Substitutions in an antibody Fv modelled against a Flavobacterium XAC2610-related protein

The starting design was an antibody Fv seated across loops and strands of an XAC2610-related protein from Flavobacterium. All structures were generated computationally, and the effects on binding were predicted from them rather than measured. Residues are numbered sequentially along each chain, not by an antibody scheme.

Target: MKIAILYILILFSANCFSQKNIEFYQKDQTKIKINLPKDSEKLEVQTSKNNKPQIILNIEISGSITGKESNIKIEDYNFDGYKDFSVYHTDDGMGVYRVYQIFIYNPANGLFKEAKIPSDSSPQCSEFCDVAINKKDKTFESTCRGAARWHTDRWKFNKNNKLTLLKSKSE

Starting design: VH: QVQLKESGPGLVAPSQSLSITCTVSGFSTTRVGVNWVRQPPEKGLEWLGMISGEGDTAYNSALKSRLSITKDNSKSQVFLKMNSLQTDDTARYYCAMVIEKKGFEYWGQGTLVTVSA VL: NIMMTQSPSSLAVSAGEKVTMSCKSSQSLLLKYLGINLLAWYQQKPGQSPKLLIYWASTRYSGVPDRFTGSGSGTDFTLTINSVQTEDLAVYYCHQLRGKYTFGGGTKLEIK

This is the structural model for those sequences.
């Protein structure tokens, strides 16, 4: 018992070094495995729906100058009941916020697609920053800094998984 | 308005330690990081290090063993300490802030530190 | 560390002339996801703190005259002053924000 507890604690300490492998099930029992190697511009997704892994390119390695690594977060960003994910890294230059790339699951083909800021929108933040979901309103917020002001953009996915900017405010 | 002001000792003897204070107004030091940059006379700019809003630090690798950056958020002050000063540490020392990866948008006026026996 | 190299180290021109100066980095400064280059230019007049002039390689900071133009991408960047004014006497520095910050050695501009 004591040896097993110590072994578990040592393993957890080692695993806090990097978020390289994440495993979960979708509500339809599809198994998802995500692998993001340290300092990689690409990420690999294995699903039990497909024989071949999905390779997602253009993962941003933008350097944390304090040495923080990228992380993966599992969330339901479009509130369709399927788990999505994001990759985020810390921008610790002037301030401390995390920069997110959001990837939406398509249950029909088992693939993830990056949700980018629509070119026909006018958000205050040029990227998704410090993303927080609001389950009650089925939205998410992105909060960034500009000069001496904070900006918050509120986003919602429509039924076609297109991103709509609902509100922007600055304080 | 955002303002940054450095205060330091002016003259320091070799082998002693340097302590400089950056006082920040117009931003919260819990939300924005502060950087230290120095400029020796007739030379270019050298980044020394920074402390983030959450208190994480990063240092110029060549100087890391001699540097410590700390802060007191309640006073909106950021502190630079440099140990084992030598004459080639004579420089104007600035604190500065980056917003949205644009570059150092805000600079203090700098404080001259002369290291002389 | 990312090395930054500026050239020339100094130059002198007459008012109204066009000036170009170069900044090169040892690694790409392009942030591929956003399509921006993490490079800034500063102007430092005698006795003053540096002032931000250009950010993201080509965007003029607020209040900067349109005679100042930044260009380039990846590892090669240029600052152009299309019609130099006497108040442009300064040292110009480039600065990379891709990793731990480093500056170029500066280009000193003198007006004949």
């Amino acid at each position: 018992m004591k040896i097993a507890i110590l072994y578990i604690l040592i393993l957890f300490s080692a695993n806090c070094f990097s978020q390289k492998n994440i495993e979960f099930y979708q509500k339809d029992q599809t198994k998802i495995k995500i692998n993001l190697p340290k300092d990689s511009e690409k990420l690999e997704v294995q699903t039990s729906k497909n024989n071949k892994p999905q390779i997602i390119l253009n993962i941003e390695i933008s350097g944390s100058i304090t040495g923080k690594e990228s992380n993966i977060k599992i969330e339901d960003y479009n509130f369709d009941g399927y788990k999505d994910f994001s990759v985020y890294h810390t921008d610790d230059g002037m301030g401390v916020y995390r920069v997110y790339q959001i990837f939406i699951y398509n249950p029909a083909n088992g693939l993830f697609k990056e949700a980018k800021i629509p070119s026909d929108s006018s958000p205050q933040c040029s990227e998704f920053c410090d993303v927080a979901i609001n389950k009650k309103d089925k939205t998410f917020e992105s909060t960034c800094r500009g000069a001496a002001r904070w900006h918050t953009d509120r986003w919602k996915f429509n039924k076609n998984n297109k991103l709509t900017l609902l509100k922007s405010k600055s304080e | 308005q955002v303002q940054l002001k450095e205060s330091g000792p002016g003259l320091v003897a070799p082998s002693q330690s340097l302590s400089i204070t950056c006082t920040v107004s117009g931003f919260s030091t819990t939300r924005v990081g502060v950087n230290w940059v120095r400029q020796p006379p007739e030379k270019g700019l050298e980044w020394l290090g920074m402390i983030s809003g959450e208190g994480d630090t990063a240092y110029n690798s060549a100087l890391k063993s001699r540097l410590s950056i700390t802060k007191d958020n309640s006073k909106s002050q950021v502190f630079l300490k440099m140990n084992s000063l030598q004459t080639d540490d004579t420089a104007r020392y600035y604190c500065a802030m980056v917003i949205e990866k644009k570059g150092f948008e805000y600079w203090g006026q700098g404080t001259l530190v002369t290291v002389s026996a | 560390n990312i090395m930054m190299t500026q050239s020339p180290s100094s130059l002198a021109v007459s008012a109204g002339e066009k000036v170009t100066m170069s900044c090169k980095s040892s690694q790409s400064l392009l942030l591929k996801y956003l399509g921006i280059n993490l490079l800034a230019w500063y102007q430092q007049k005698p006795g003053q703190s540096p002032k931000l002039l250009i950010y993201w390689a080509s965007t003029r900071y607020s209040g900067v005259p349109d005679r100042f133009t930044g260009s380039g991408s990846g590892t090669d960047f240029t600052l152009t002053i299309n019609s130099v004014q006497t108040e442009d006497l300064a040292v110009y520095y480039c600065h990379q924000l891709r990793g731990k910050y480093t500056f170029g050695g500066g280009t000193k501009l003198e007006i004949k």

Heavy-chain M50 and A58 and light-chain Y101 gathered around target I65, while heavy-chain E54 and D56 formed salt bridges with target R98 and K68, respectively. In CDR-H3, heavy-chain V98 and I99 rested on target M94, and heavy-chain K101 paired with target D91 and E127. CDR-H1 lay along target R145 to W150, and CDR-L1 faced target E41, E60, E114 and E127.

1. Heavy-chain S52Y and V98I with light-chain K100W were flagged for a large loss of predicted affinity. In the parent (the best design so far), heavy-chain S52 grazed target D92, heavy-chain V98 lay against target M94, and light-chain K100 brushed target I65. The variant could not be placed reliably. Larger side chains may have crowded the interface, but none could be blamed individually.

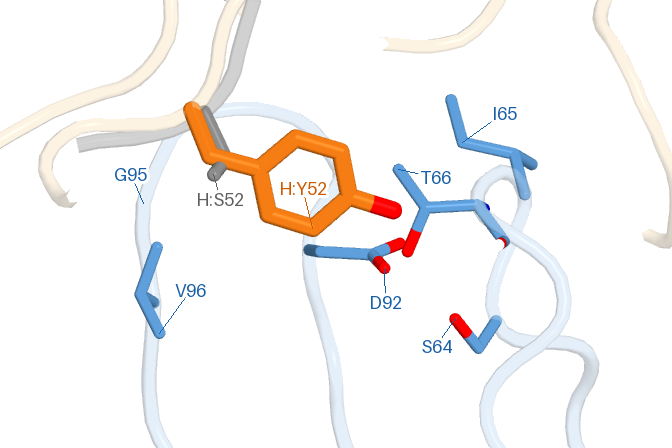
Heavy-chain S52Y laid onto the parent's pose, with the old side chain gray, the new one orange, and target residues, including I65, D92 and V96, blue. The close-ups each come from a single predicted structure, whose polar contacts are dashed; the text goes by what most predictions agree on, which may be fewer bonds.

2. Relative to the parent, heavy-chain E54I was predicted to bind far worse. The CDR-H2 glutamate had contacted target V96 and paired with target R98, and without it no dependable pose emerged. Isoleucine offers nonpolar contact but no charge, which suggested that the salt bridge helped anchor this loop.

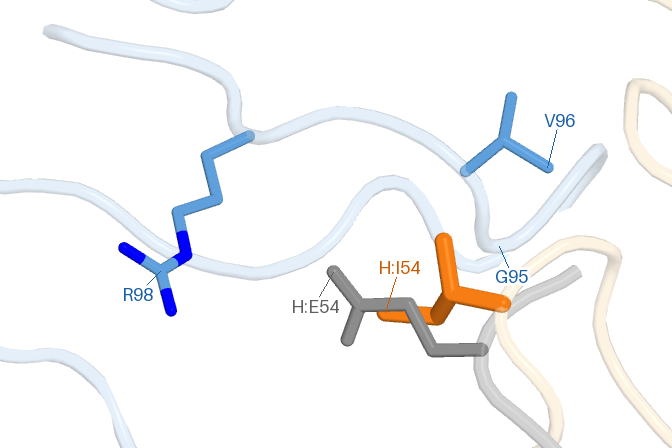
Heavy-chain E54I with target G95, V96 and R98.

3. Per the model, heavy-chain E105R with light-chain L31I probably left recognition of the target intact. Heavy-chain position 105 made no lasting contact with either charge, while light-chain position 31 shifted from target S62 to E60. Gains elsewhere, including a hydrogen bond from light-chain Y33 to target E127, may have offset losses such as the bridge from heavy-chain K101 to target D91. The parent was retained.

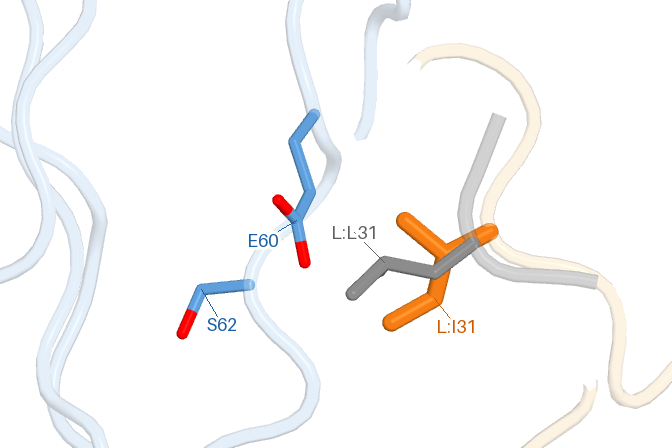
Light-chain L31I with target E60 and S62.

4. Modelled binding after heavy-chain M50R and A58N was, tentatively, much reduced. Both original CDR-H2 residues had leaned on target I65, the alanine also on target T66, and the variant found no convincing placement. Charged or polar groups probably suited this largely nonpolar patch poorly. The starting design remained the parent.

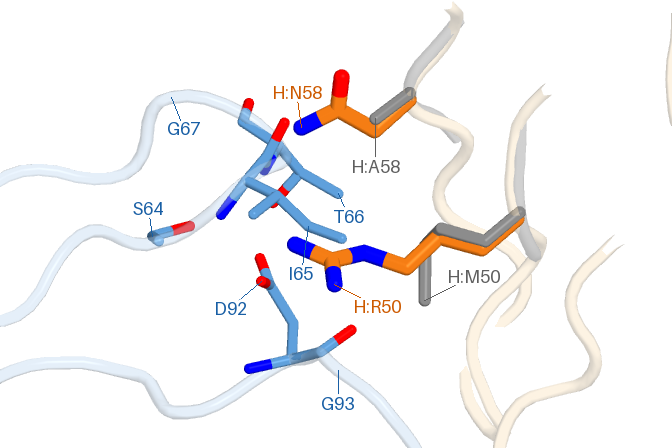
Heavy-chain M50R and A58N laid onto the parent's pose, with target I65, T66 and D92.

5. Heavy-chain I99G registered a possible gain in predicted affinity. The isoleucine had packed against target M94 and A147, whereas glycine only skimmed M94. Elsewhere, light-chain R98 gained a salt bridge to target E60. Removing the side chain may have given CDR-H3 the room or flexibility to settle more favorably. This design became the parent.

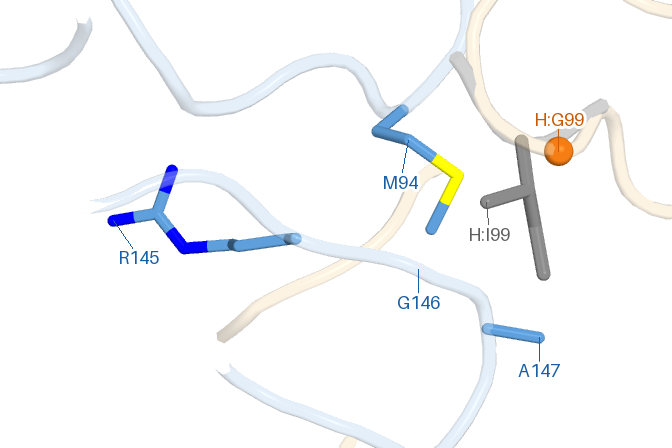
Heavy-chain I99G with target M94, R145 and A147.

6. Compared with the new parent, heavy-chain T57E, V98N and K101N were expected to bind worse. Position 57 barely reached target T66 in either form. At position 98, asparagine traded packing on target G93 for a hydrogen bond to its backbone, and its own backbone bonded to target R145. Position 101 lost its salt bridges to target D91 and E127, which may have outweighed the new bonds. None of the substitutions was kept.

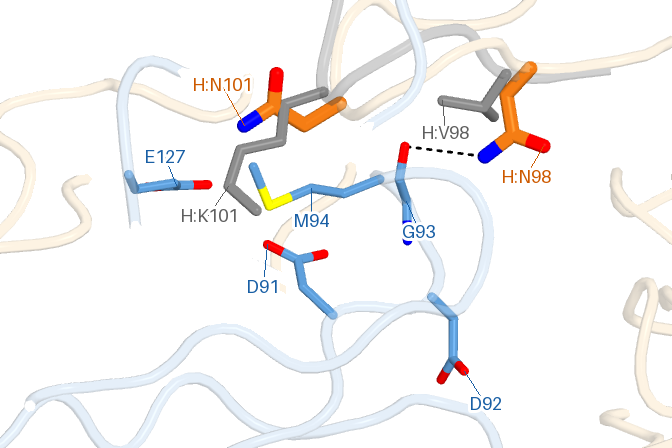
Heavy-chain K101N and V98N with target D91, G93, M94 and E127.

7. According to the model, light-chain Y33R and L34R probably enhanced recognition. The tyrosine had rested on target Q101 and the leucine on target E127, and both contacts survived. Light-chain R33 added salt bridges to target E114 and E127, while light-chain R34 bridged to target E127 and hydrogen-bonded to target S126. Positive charge appeared to complement this acidic surface, although light-chain R98 lost its bridge to target E60. Both arginines were carried forward.

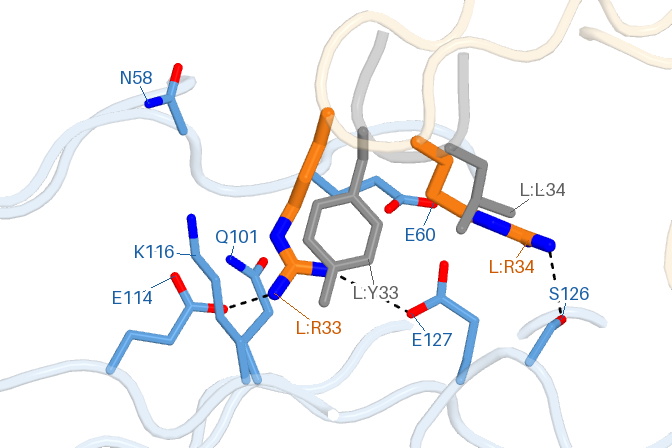
Light-chain Y33R and L34R with target Q101, E114, S126 and E127.

8. Predicted binding tentatively declined after heavy-chain F27E and S28I with light-chain R33H. Heavy-chain F27 had covered target R145, A148 and W150, of which glutamate kept only A148. Heavy-chain position 28, previously free, just reached target A147 and A148. The histidine hydrogen-bonded to target Q101 and E114 but lacked the arginine's salt bridges. Lost aromatic packing, lost charge or both could have been responsible, and the parent stood.

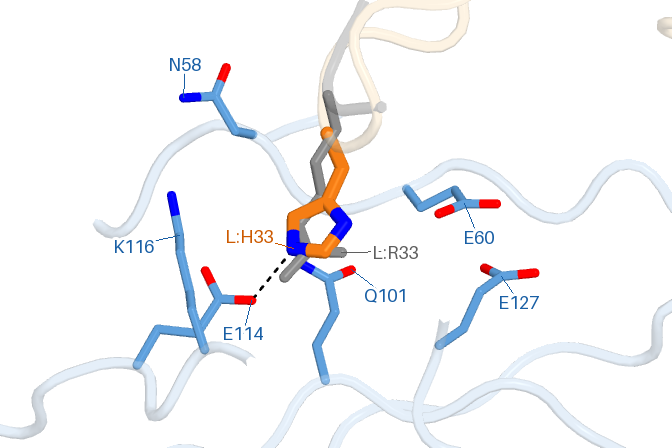
Light-chain R33H with target Q101, E114 and E127.

9. Heavy-chain G53Y with light-chain R98E and G99D was flagged for a possible loss of computed affinity. Where glycine had made no stable contact, the tyrosine lay on target G95 and V96 and hydrogen-bonded to the latter's backbone. Light-chain E98 newly grazed target G63 and I65, and light-chain D99 firmed up a marginal contact with target I65. These gains did not explain the result, though heavy-chain A58 lost target T66 and added negative charge may have been unfavorable near acidic target residues. The design was set aside.

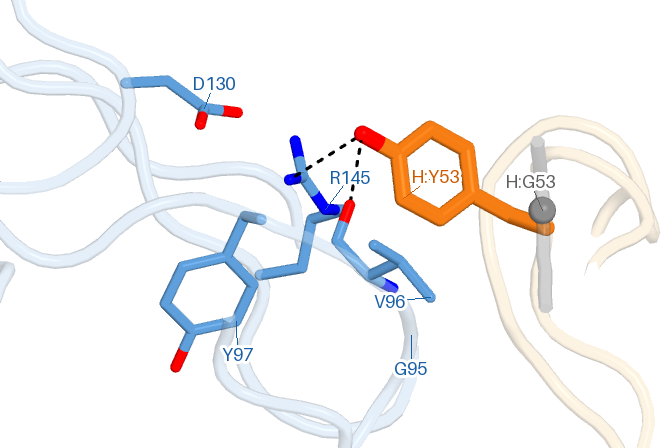
Heavy-chain G53Y with target G95, V96 and Y97.

10. Against the parent, heavy-chain G33A and K101H with light-chain R98Y probably bound better in the model. The alanine made faint new contacts along target D92 to G95, the histidine gave up the lysine's bridge to target D91, and light-chain position 98 stayed out of steady contact. The benefit may have been indirect, since the backbone of heavy-chain G99 now bonded to target R145 and light-chain R33 paired with target E60. All three substitutions were adopted, their separate contributions unresolved.

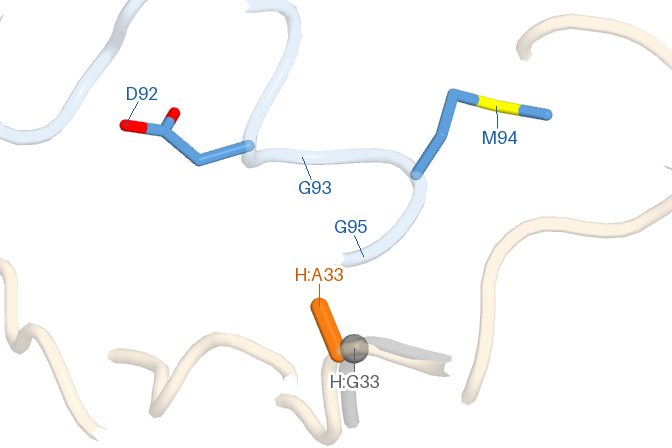
Heavy-chain G33A with target D92, G93, M94 and G95.

11. The model indicated that heavy-chain G53S and A58L probably impaired recognition severely. Serine pressed on target G95, which glycine had only brushed, and leucine kept target I65 but lost T66. Heavy-chain D56 also left target T66, and heavy-chain G99 lost its bond to target R145. Extra bulk may have displaced CDR-H2. Neither substitution was retained.

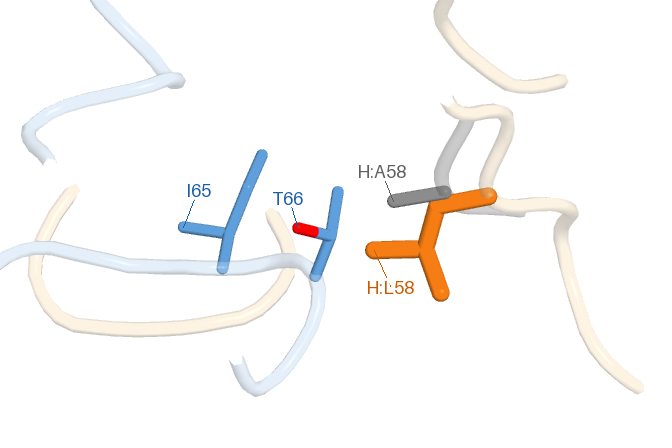
Heavy-chain A58L with target I65 and T66.

12. Computed binding after heavy-chain G99L and light-chain R34H was tentatively reduced. Leucine reached target A147 and A148, but the backbone hydrogen bonds from heavy-chain positions 98 and 99 to target R145 disappeared. Histidine hydrogen-bonded to target E127 while forfeiting the arginine's salt bridge to target E60. Either change could have contributed, and the parent was kept.

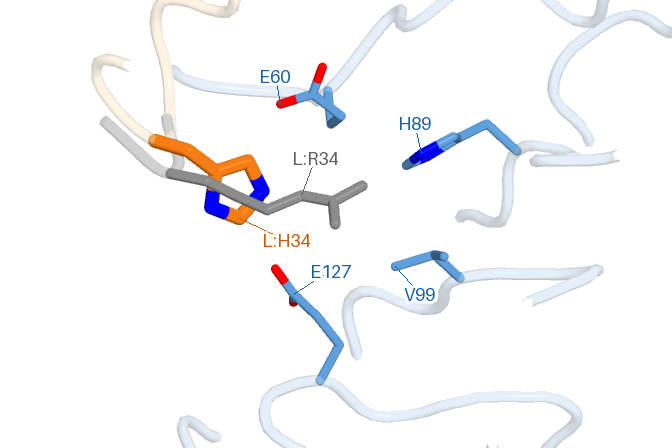
Light-chain R34H with target E60, H89 and E127.

13. Heavy-chain F27L, A33F and E100V signalled a large drop in predicted affinity. Position 27 went from packing on target R145 and A148 to grazing A148. Position 33 retained only a faint contact with target G93, while position 100 added target R145 to its contact with G146. Heavy-chain E54 lost target V96 and R98, and heavy-chain G99 its backbone bond, perhaps because the phenylalanine at position 33 wedged the surfaces apart. The design was discarded.

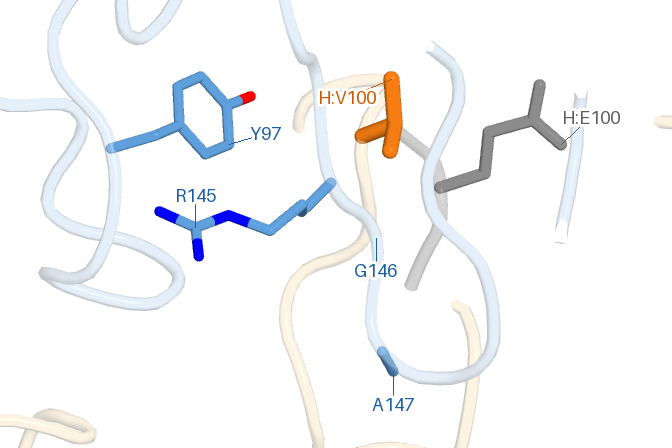
Heavy-chain E100V with target R145, G146 and A147.

14. Relative to the parent, heavy-chain G99L alone was predicted to bind worse. Leucine lay against target R145, but both backbone hydrogen bonds to that residue vanished again, as did a bridge from heavy-chain K102 to target D91. New contacts from heavy-chain H101 and light-chain Y101 apparently did not compensate. Together with design 5, this suggested that a bulky aliphatic side chain here hindered the seating of CDR-H3. Glycine was retained.

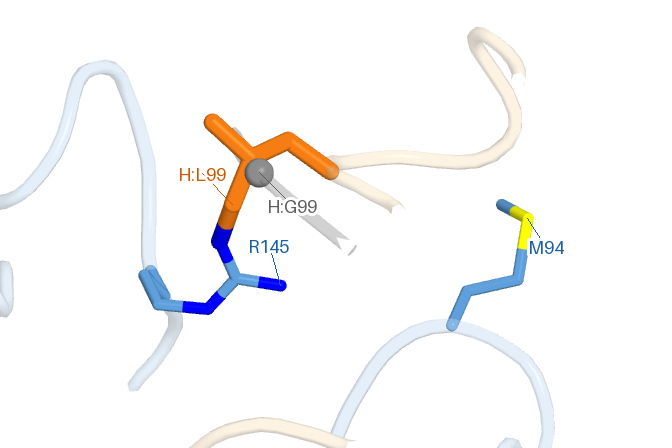
Heavy-chain G99L with target M94 and R145.

Design 10 was the best overall, combining heavy-chain G33A, I99G and K101H with light-chain Y33R, L34R and R98Y. It was predicted to bind far better than the starting design, with moderate confidence in its modelled interface.

Final design: VH: QVQLKESGPGLVAPSQSLSITCTVSGFSTTRVAVNWVRQPPEKGLEWLGMISGEGDTAYNSALKSRLSITKDNSKSQVFLKMNSLQTDDTARYYCAMVGEHKGFEYWGQGTLVTVSA VL: NIMMTQSPSSLAVSAGEKVTMSCKSSQSLLLKRRGINLLAWYQQKPGQSPKLLIYWASTRYSGVPDRFTGSGSGTDFTLTINSVQTEDLAVYYCHQLYGKYTFGGGTKLEIK

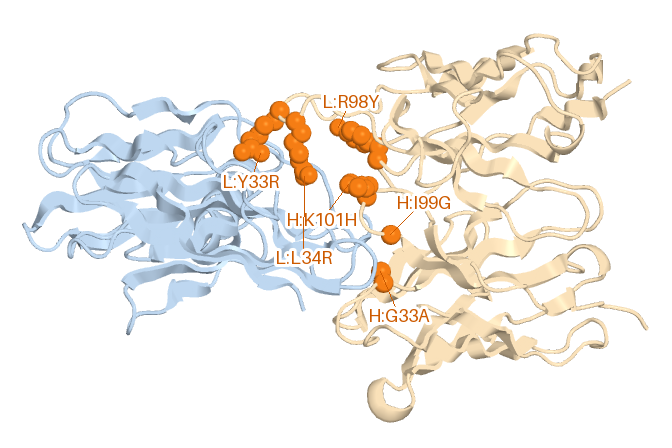
The final complex, with the target pale blue, the binder pale orange, and side chains that differ from the start as orange spheres.

The predictions favored arginines at light-chain positions 33 and 34, facing target E60, E114 and E127. They also favored glutamate at heavy-chain position 54, opposite target R98, and glycine at heavy-chain position 99, beside target R145, the only preferences isolated by single substitutions. The best design kept heavy-chain F27 against target R145 and A148, heavy-chain D56 paired with target K68, and nonpolar heavy-chain M50 and A58 around target I65. On the weaker evidence of combined substitutions, the changes to avoid were histidine in place of either CDR-L1 arginine, loss of the aromatic ring at heavy-chain position 27, polar replacements around target I65, and further bulk at heavy-chain positions 33, 52, 53 and 58.